Reshaping a minibinder for the ribonuclease VapC

How can a small helical protein cover exposed hydrophobic side chains while also satisfying the charged and polar groups among them? That is the problem at this site on the ribonuclease VapC from Planctomycetota, where leucine, isoleucine and proline lie alongside acidic residues and an arginine. All structures and changes in binding described here come from computation, with nothing measured in a laboratory.

Target sequence: MLVYLDSVICIYAVEGAPSFQARARARLAKAVAAKGIPVISDLTWLECRFKPIRLRDAVGLAEMEAFLNSSDVLRAPITTTVFERACQIRARHNFRLADALHLAAAIEPGCDLFLTNDHRLGKFPDIAVEVLG

Starting binder, 91 residues: SPKEGFIRFLDPRGETIIDMLIKNVARGNEDFLQELIKGLVQRNLVTLDEFEALIEKQAKKFLKAHPTKKTKKGAKKLMKVVRRILKRLAQ

Predicted starting complex, target first:
Amino acid sequence: MLVYLDSVICIYAVEGAPSFQARARARLAKAVAAKGIPVISDLTWLECRFKPIRLRDAVGLAEMEAFLNSSDVLRAPITTTVFERACQIRARHNFRLADALHLAAAIEPGCDLFLTNDHRLGKFPDIAVEVLG
Amino acid sequence: SPKEGFIRFLDPRGETIIDMLIKNVARGNEDFLQELIKGLVQRNLVTLDEFEALIEKQAKKFLKAHPTKKTKKGAKKLMKVVRRILKRLAQ
Repeated sequence: MLVYLDSVICIYAVEGAPSFQARARARLAKAVAAKGIPVISDLTWLECRFKPIRLRDAVGLAEMEAFLNSSDVLRAPITTTVFERACQIRARHNFRLADALHLAAAIEPGCDLFLTNDHRLGKFPDIAVEVLG
Repeated sequence: SPKEGFIRFLDPRGETIIDMLIKNVARGNEDFLQELIKGLVQRNLVTLDEFEALIEKQAKKFLKAHPTKKTKKGAKKLMKVVRRILKRLAQ
């Protein structure tokens, strides 16, 4: 099972408030225990690192990079095909560009589940969406 | 070590990875698959030859677990496409 992680799930797991962090970590542990593969994209790499870079938080940045570079995580490429799919998703559902890109990046490698905290994405029909939360 | 980390990643999850790769080969999205493989090789610090050998080993395990005509065909085509991509990346 391939489980795509919305950037907020990664942020919660690494630096979230204790209750959000525990919930995100527990859900990830459940997926891994069931032999699931967490999937991120190059957009996840960008979005998760923005805040620690802006705040000059070297320790937080190193912790986030260790998570994102883990050998347990598969990184899906953002290709022209991903951009084309994201454009179609956004046109049909009027999602924010970043949300459409994440959904497209999850669909292209064939992810089974999209994990997010955003209830607005829960109605998306082209991949199973689980709202944590 | 990075190489041992990649072996550990593939071993418990090799069935899932091979199934995903076979499906991507069947969809004909070879440019996407090339970028995916390139990322796997680079981030896991394996050589192209090491990657090929590890994928072949996992494909054989997959066939042993799922011995149908369809999976035989899929795994054979996967190895042809992987070898083609790796030749391209070696240039």

Each candidate is made from the working design, the best so far, and compared with it. Target residues are always identified as such; all others belong to the binder.

Problem: Thr16, in the first helix, rests against target Leu2 and Ile37. What happens with valine in place of Thr16?

Solution: The candidate is predicted to bind more tightly and becomes the working design. Valine keeps both partners. It has a methyl where threonine has a hydroxyl, which probably suits these hydrophobic neighbours without demanding more room.

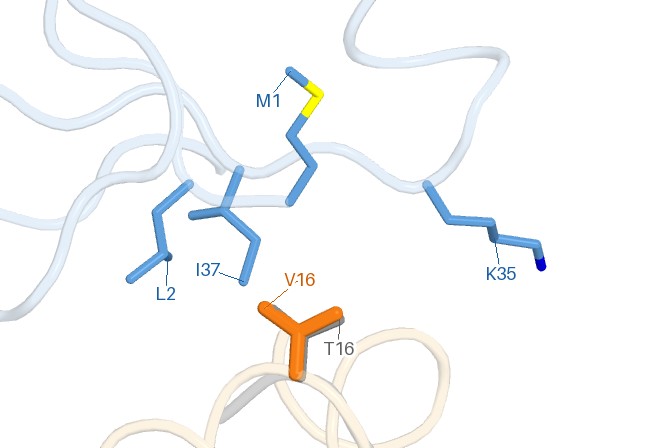
Valine (orange) in place of Thr16 (gray), with target Met1, Leu2, Lys35 and Ile37 in blue. Here and below, any dashes link polar atoms that lie close in one sampled model; the text goes by what most predictions agree on, which may be fewer bonds.

Problem: Arg27, in the first helix, hydrogen-bonds to the backbone of target Glu108. How does lysine in place of Arg27 fare?

Solution: It is predicted to be tolerated, with no clear gain, so arginine stays. Lysine makes the same bond, suggesting that either long, positive donor can serve.

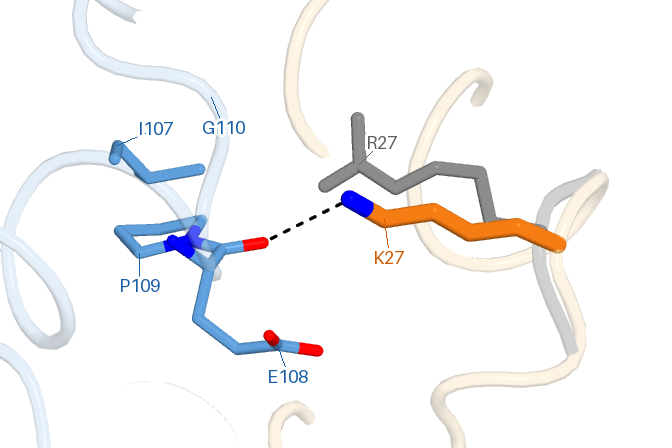
Lysine in place of Arg27, near target Glu108 and Pro109.

Problem: Val16 touches target Leu2 and Ile37, Met20 also meets that leucine, and Leu40 in the second helix grazes target Leu74. What follows from tryptophan in place of Val16, tyrosine in place of Met20 and asparagine in place of Leu40?

Solution: The candidate falls far behind in the prediction and is dropped. No reliable bound arrangement emerges. The large rings may crowd the patch around target Leu2, but the three effects cannot be separated.

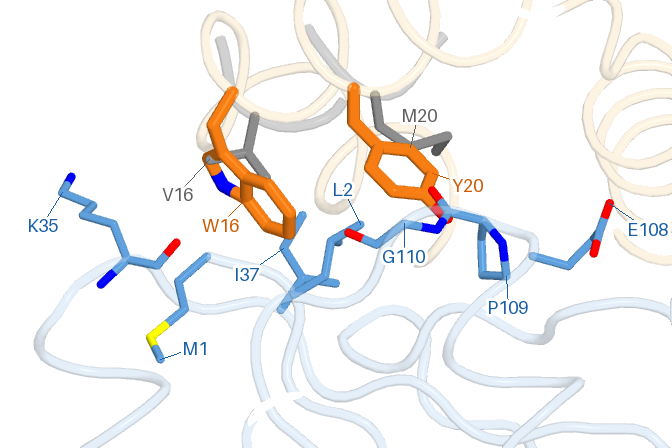
Tryptophan in place of Val16 and tyrosine in place of Met20, overlaid on the earlier pose near target Leu2, Ile37 and Pro109.

Problem: Asp31, in the second helix, has no lasting contact with the target. What does asparagine in place of Asp31 do?

Solution: It is predicted to be advantageous and is carried forward. Asparagine finds no steady partner either, though Leu36 now reaches target Leu74. Removing a negative charge may help indirectly, but the contacts do not establish why.

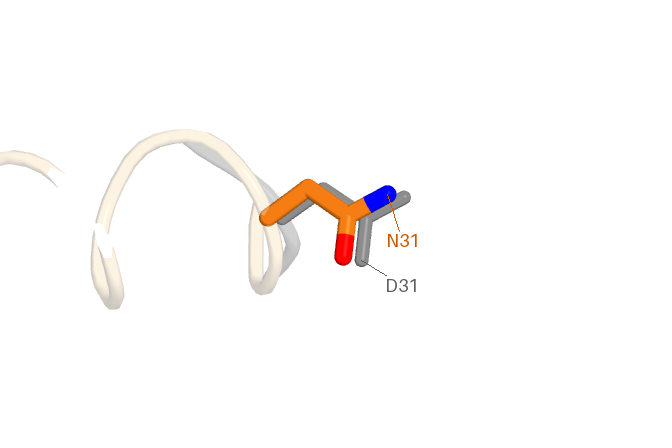
Asparagine in place of Asp31, with no target residue close enough to draw.

Problem: Val25, in the first helix, makes no steady target contact. What is the effect of alanine in place of Val25?

Solution: The candidate underperforms in silico, so valine remains. Alanine also stays clear of the target, and a new contact between Met20 and target Pro109 does not explain the setback. Valine may support the binder's own fold.

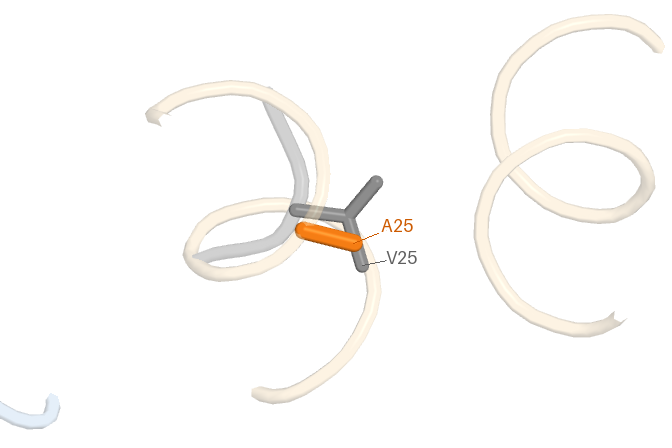
Alanine in place of Val25, with no target residue nearby.

Problem: Leu36, in the second helix, lies against target Leu74 and Pro77. How does the site respond to histidine in place of Leu36?

Solution: The replacement is predicted to be severely damaging and is discarded. The binder can no longer be placed with confidence. A flat, polar ring probably fits poorly against these hydrocarbon side chains.

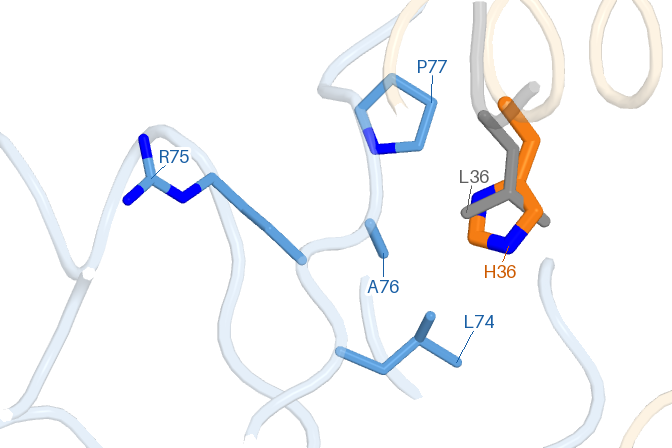
Histidine in place of Leu36, beside the target stretch from Leu74 to Pro77.

Problem: Val16 now nestles against target Met1, Leu2 and Ile37. What about proline in place of Val16?

Solution: Predicted binding is far weaker, and valine is kept. The modelled complex has no dependable arrangement. Proline lacks the backbone hydrogen needed for helical bonding, so it probably distorts the first helix where it meets the target.

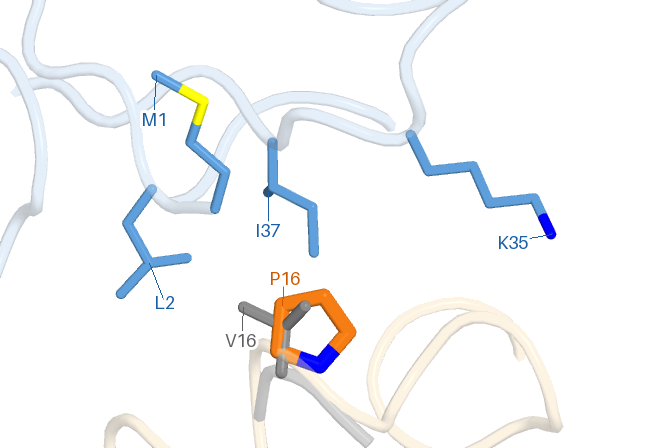
Proline in place of Val16, with target Met1, Leu2 and Ile37.

Problem: Pro12, earlier in that helix, only brushes target Lys35. What comes of isoleucine in place of Pro12?

Solution: The two designs come out about level in the prediction, and the working design stands. Isoleucine makes no lasting target contact, so its hydrophobic surface apparently adds little. Next door, Arg13 trades its salt bridge with target Asp72 for contacts with target Val32 and Lys35.

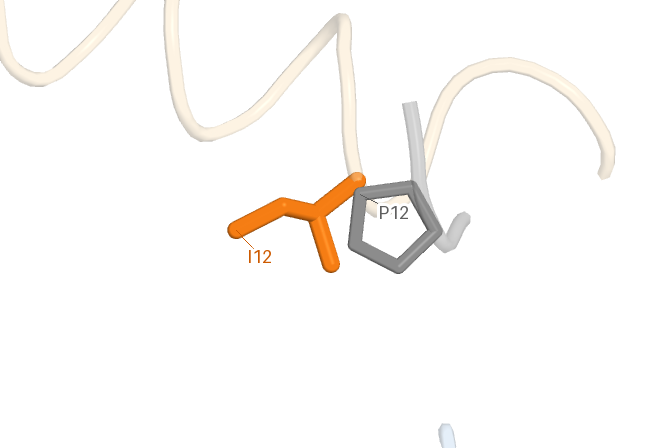
Isoleucine in place of Pro12, with no target residue in drawing range.

Problem: Arg43, in the second helix, leans on target Arg75, although both are positive. What happens with phenylalanine in place of Arg43?

Solution: The candidate underperforms badly in silico and is set aside. The ring meets target Asn69 instead of target Arg75, and Leu36 loses target Leu74. Arginine's packing seems to be worth more than relief from charge repulsion.

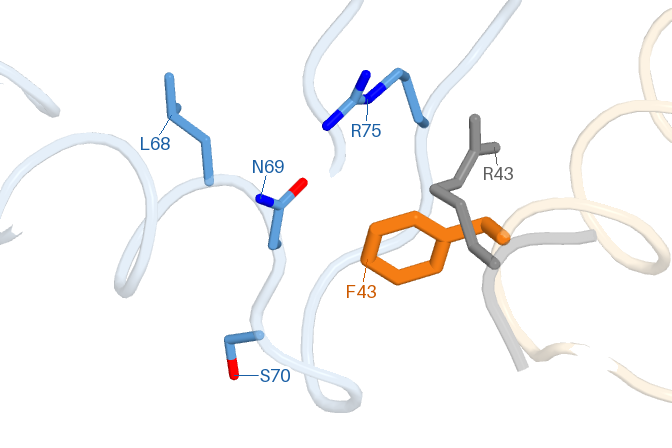
Phenylalanine in place of Arg43, near target Asn69 and Arg75.

Problem: Pro12 grazes target Lys35, Arg27 bonds to the backbone of target Glu108, and Arg43 lies against target Arg75. How do alanine in place of Pro12, valine in place of Arg27 and tyrosine in place of Arg43 fare together?

Solution: They come out behind in the prediction and are not kept. Tyrosine preserves the packing with target Arg75, but neither alanine nor valine holds a target contact. Losing the hydrogen bond at position 27 is one plausible cost, though it is not isolated here.

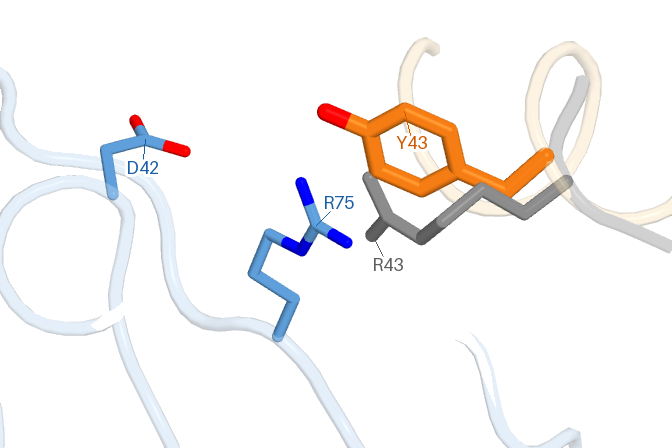
Tyrosine in place of Arg43, with target Asp42 and Arg75.

Problem: Val16 touches target Met1, Leu2 and Ile37; Asn24 in the first helix bonds to the backbone of target Pro109; Phe32 in the second covers target Pro77, Val82, Glu108 and Pro109. What results from threonine in place of Val16, glutamate in place of Asn24 and tyrosine in place of Phe32?

Solution: The set is predicted to be highly damaging and is rejected. No trustworthy pose remains. Threonine undoes an earlier gain, while glutamate cannot donate asparagine's hydrogen bond and may repel target Glu108. Each replacement's share is unknown.

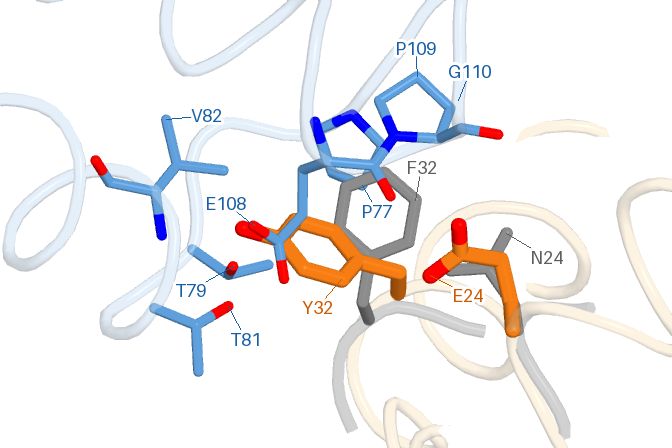
Tyrosine in place of Phe32 and glutamate in place of Asn24, overlaid on the earlier pose near target Pro77, Glu108 and Pro109.

Problem: Val16 sits on the patch around target Leu2, Asn24 bonds to target Pro109, and Arg43 meets target Arg75. What about leucine in place of Val16, phenylalanine in place of Asn24 and tryptophan in place of Arg43?

Solution: This candidate is predicted to bind far more weakly and goes no further. Its placement on the target is uncertain. All three side chains grow and position 24 loses its donor, so crowding and a missing hydrogen bond could both contribute.

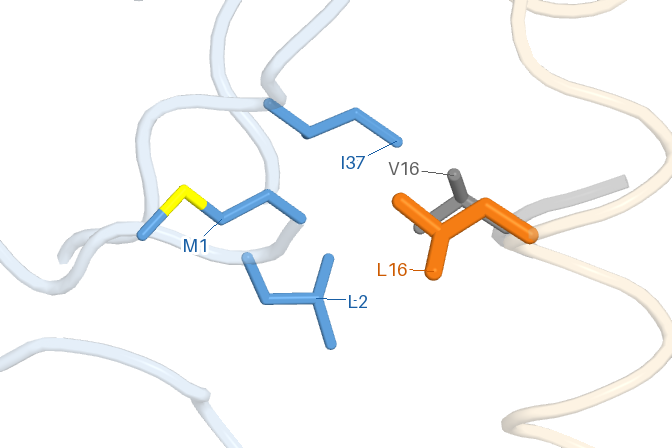
Leucine in place of Val16, overlaid on the earlier pose beside target Met1, Leu2 and Ile37.

Problem: Asn29, in the loop between the first two helices, hydrogen-bonds to target Glu108. How does serine in place of Asn29 compare?

Solution: It comes out behind in the prediction, so asparagine stays. Serine makes no steady contact, probably because it is too short to span the gap, and Phe32 and Leu36 each lose some packing.

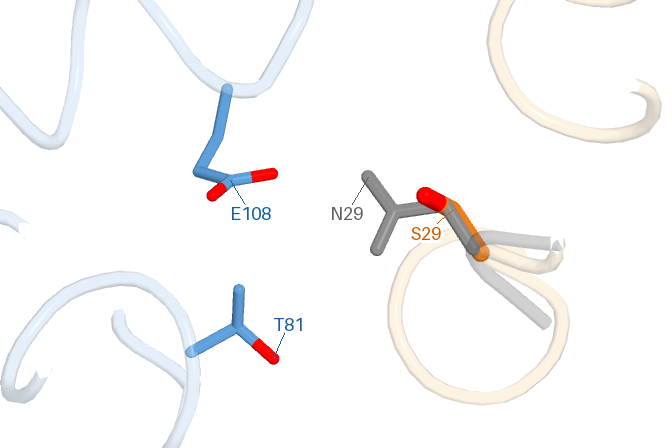
Serine in place of Asn29, near target Thr81 and Glu108.

Problem: Ile17, in the first helix, touches target Ile37. What does phenylalanine in place of Ile17 do?

Solution: The candidate outperforms the working design in silico and succeeds it. The ring reaches both target Ile37 and target Leu74, plausibly filling hydrophobic space between them. Meanwhile, Arg13 gives up its salt bridge with target Asp72 and bonds to the backbone of target Val32 and Gly36.

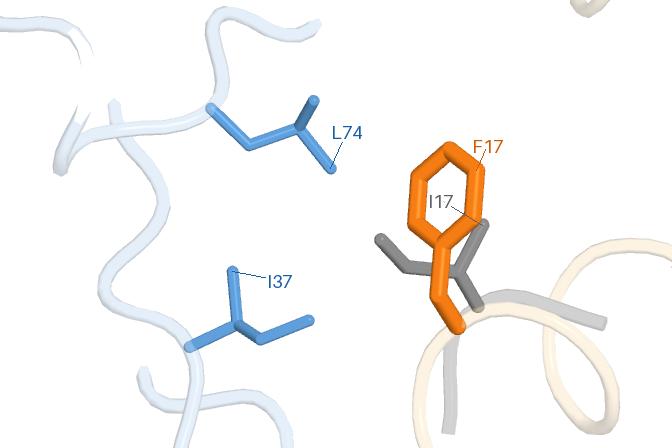
Phenylalanine in place of Ile17, with target Ile37 and Leu74.

Problem: With Phe17 installed, Val25 still has no steady target partner. How does alanine in place of Val25 behave in this setting?

Solution: Once again it is predicted to be damaging, and valine is retained. Alanine makes no lasting contact, while Phe32 loses target Val82 and Leu45 loses target Ser71. The repeated result suggests an indirect structural role for valine.

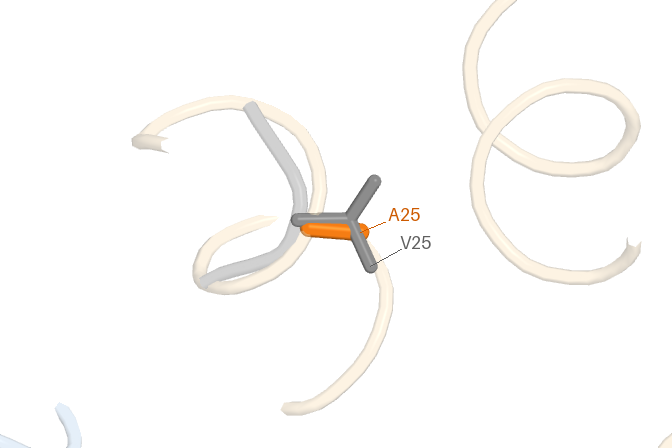
Alanine in place of Val25, with no target residue near enough to show.

Problem: Pro12 brushes target Lys35, Leu45 in the loop after the second helix touches target Ser71, and Leu63 in the third helix has no steady target contact. What follows from alanine in place of Pro12, glutamate in place of Leu45 and glutamate in place of Leu63?

Solution: The trio comes out ahead in the prediction, and all three are kept. Alanine still only grazes target Lys35, and neither glutamate holds a target contact. Elsewhere, Arg43 gains a bond to the backbone of target Arg75 and Phe9 meets target Ser71, while Phe17 loses target Ile37. A more regular helix or a more polar surface may help, but no single replacement can be credited.

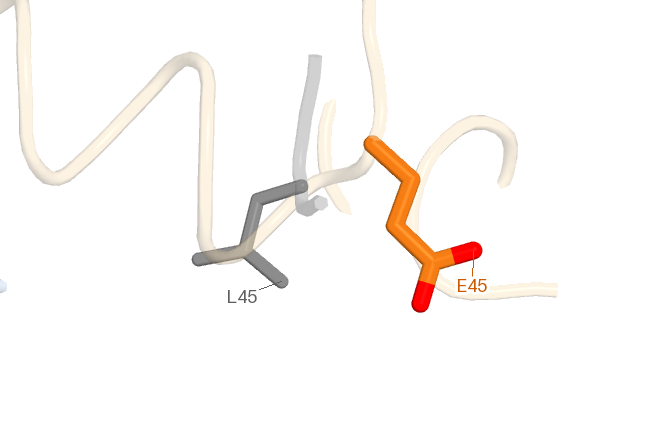
Glutamate in place of Leu45, with the old binder overlaid on the new pose and no target residue in range.

Problem: Gly5 in the first helix skims target Ser71, Phe32 covers target Ala76, Pro77, Glu108 and Pro109, and Leu40 grazes target Leu74. What happens with phenylalanine in place of Gly5, leucine in place of Phe32 and methionine in place of Leu40?

Solution: The candidate is predicted to bind more weakly and is not adopted. Methionine settles against target Leu74, but Phe5 hardly engages, Leu32 misses target Ala76, and Arg43 loses its backbone bond. Reduced coverage at position 32 may contribute, though the effects are entangled.

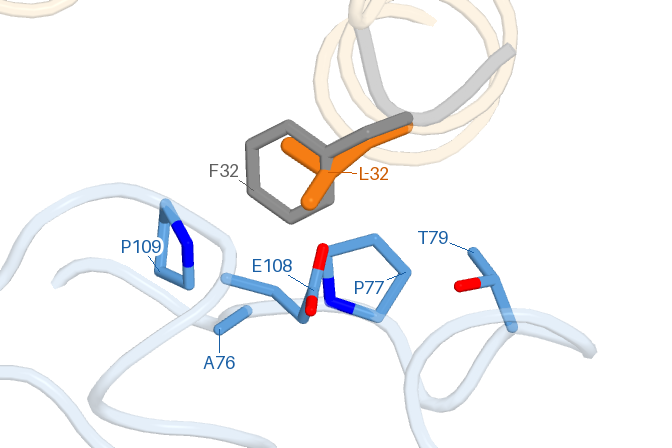
Leucine in place of Phe32, among target Ala76, Pro77, Glu108 and Pro109.

The best design overall carries Ala12, Val16, Phe17, Asn31, Glu45 and Glu63. It comes out far ahead of the start in the prediction, with a confidently modelled interface.

Final sequence: SPKEGFIRFLDARGEVFIDMLIKNVARGNENFLQELIKGLVQRNEVTLDEFEALIEKQAKKFEKAHPTKKTKKGAKKLMKVVRRILKRLAQ

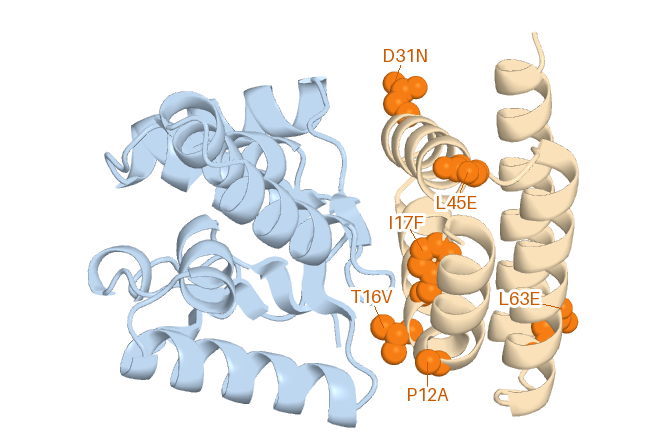
The final complex, with the target pale blue, the binder pale orange and side chains that differ from the start as orange spheres.

What does this target want from a binder? The predictions favor a fitted hydrophobic face on two helices: compact Val16 against target Met1, Leu2 and Ile37, aromatic Phe17 against target Leu74, and aliphatic Leu36 against target Leu74 and Pro77. Phe9 and Met20 extend that face, and Phe32 spans target Pro77 and Pro109.

Around it, they favor hydrogen-bond donors that reach the target's backbone: Arg13 to target Val32 and Gly36, Asn24 to target Pro109, Asn29 to target Glu108, and Arg43 to target Arg75. Away from direct contact, they favor valine at 25 and neutral asparagine at 31. They disfavor proline at 16, histidine at 36, a short serine at 29 and phenylalanine at 43, along with combinations that add bulk at 16 and at 20 or 24.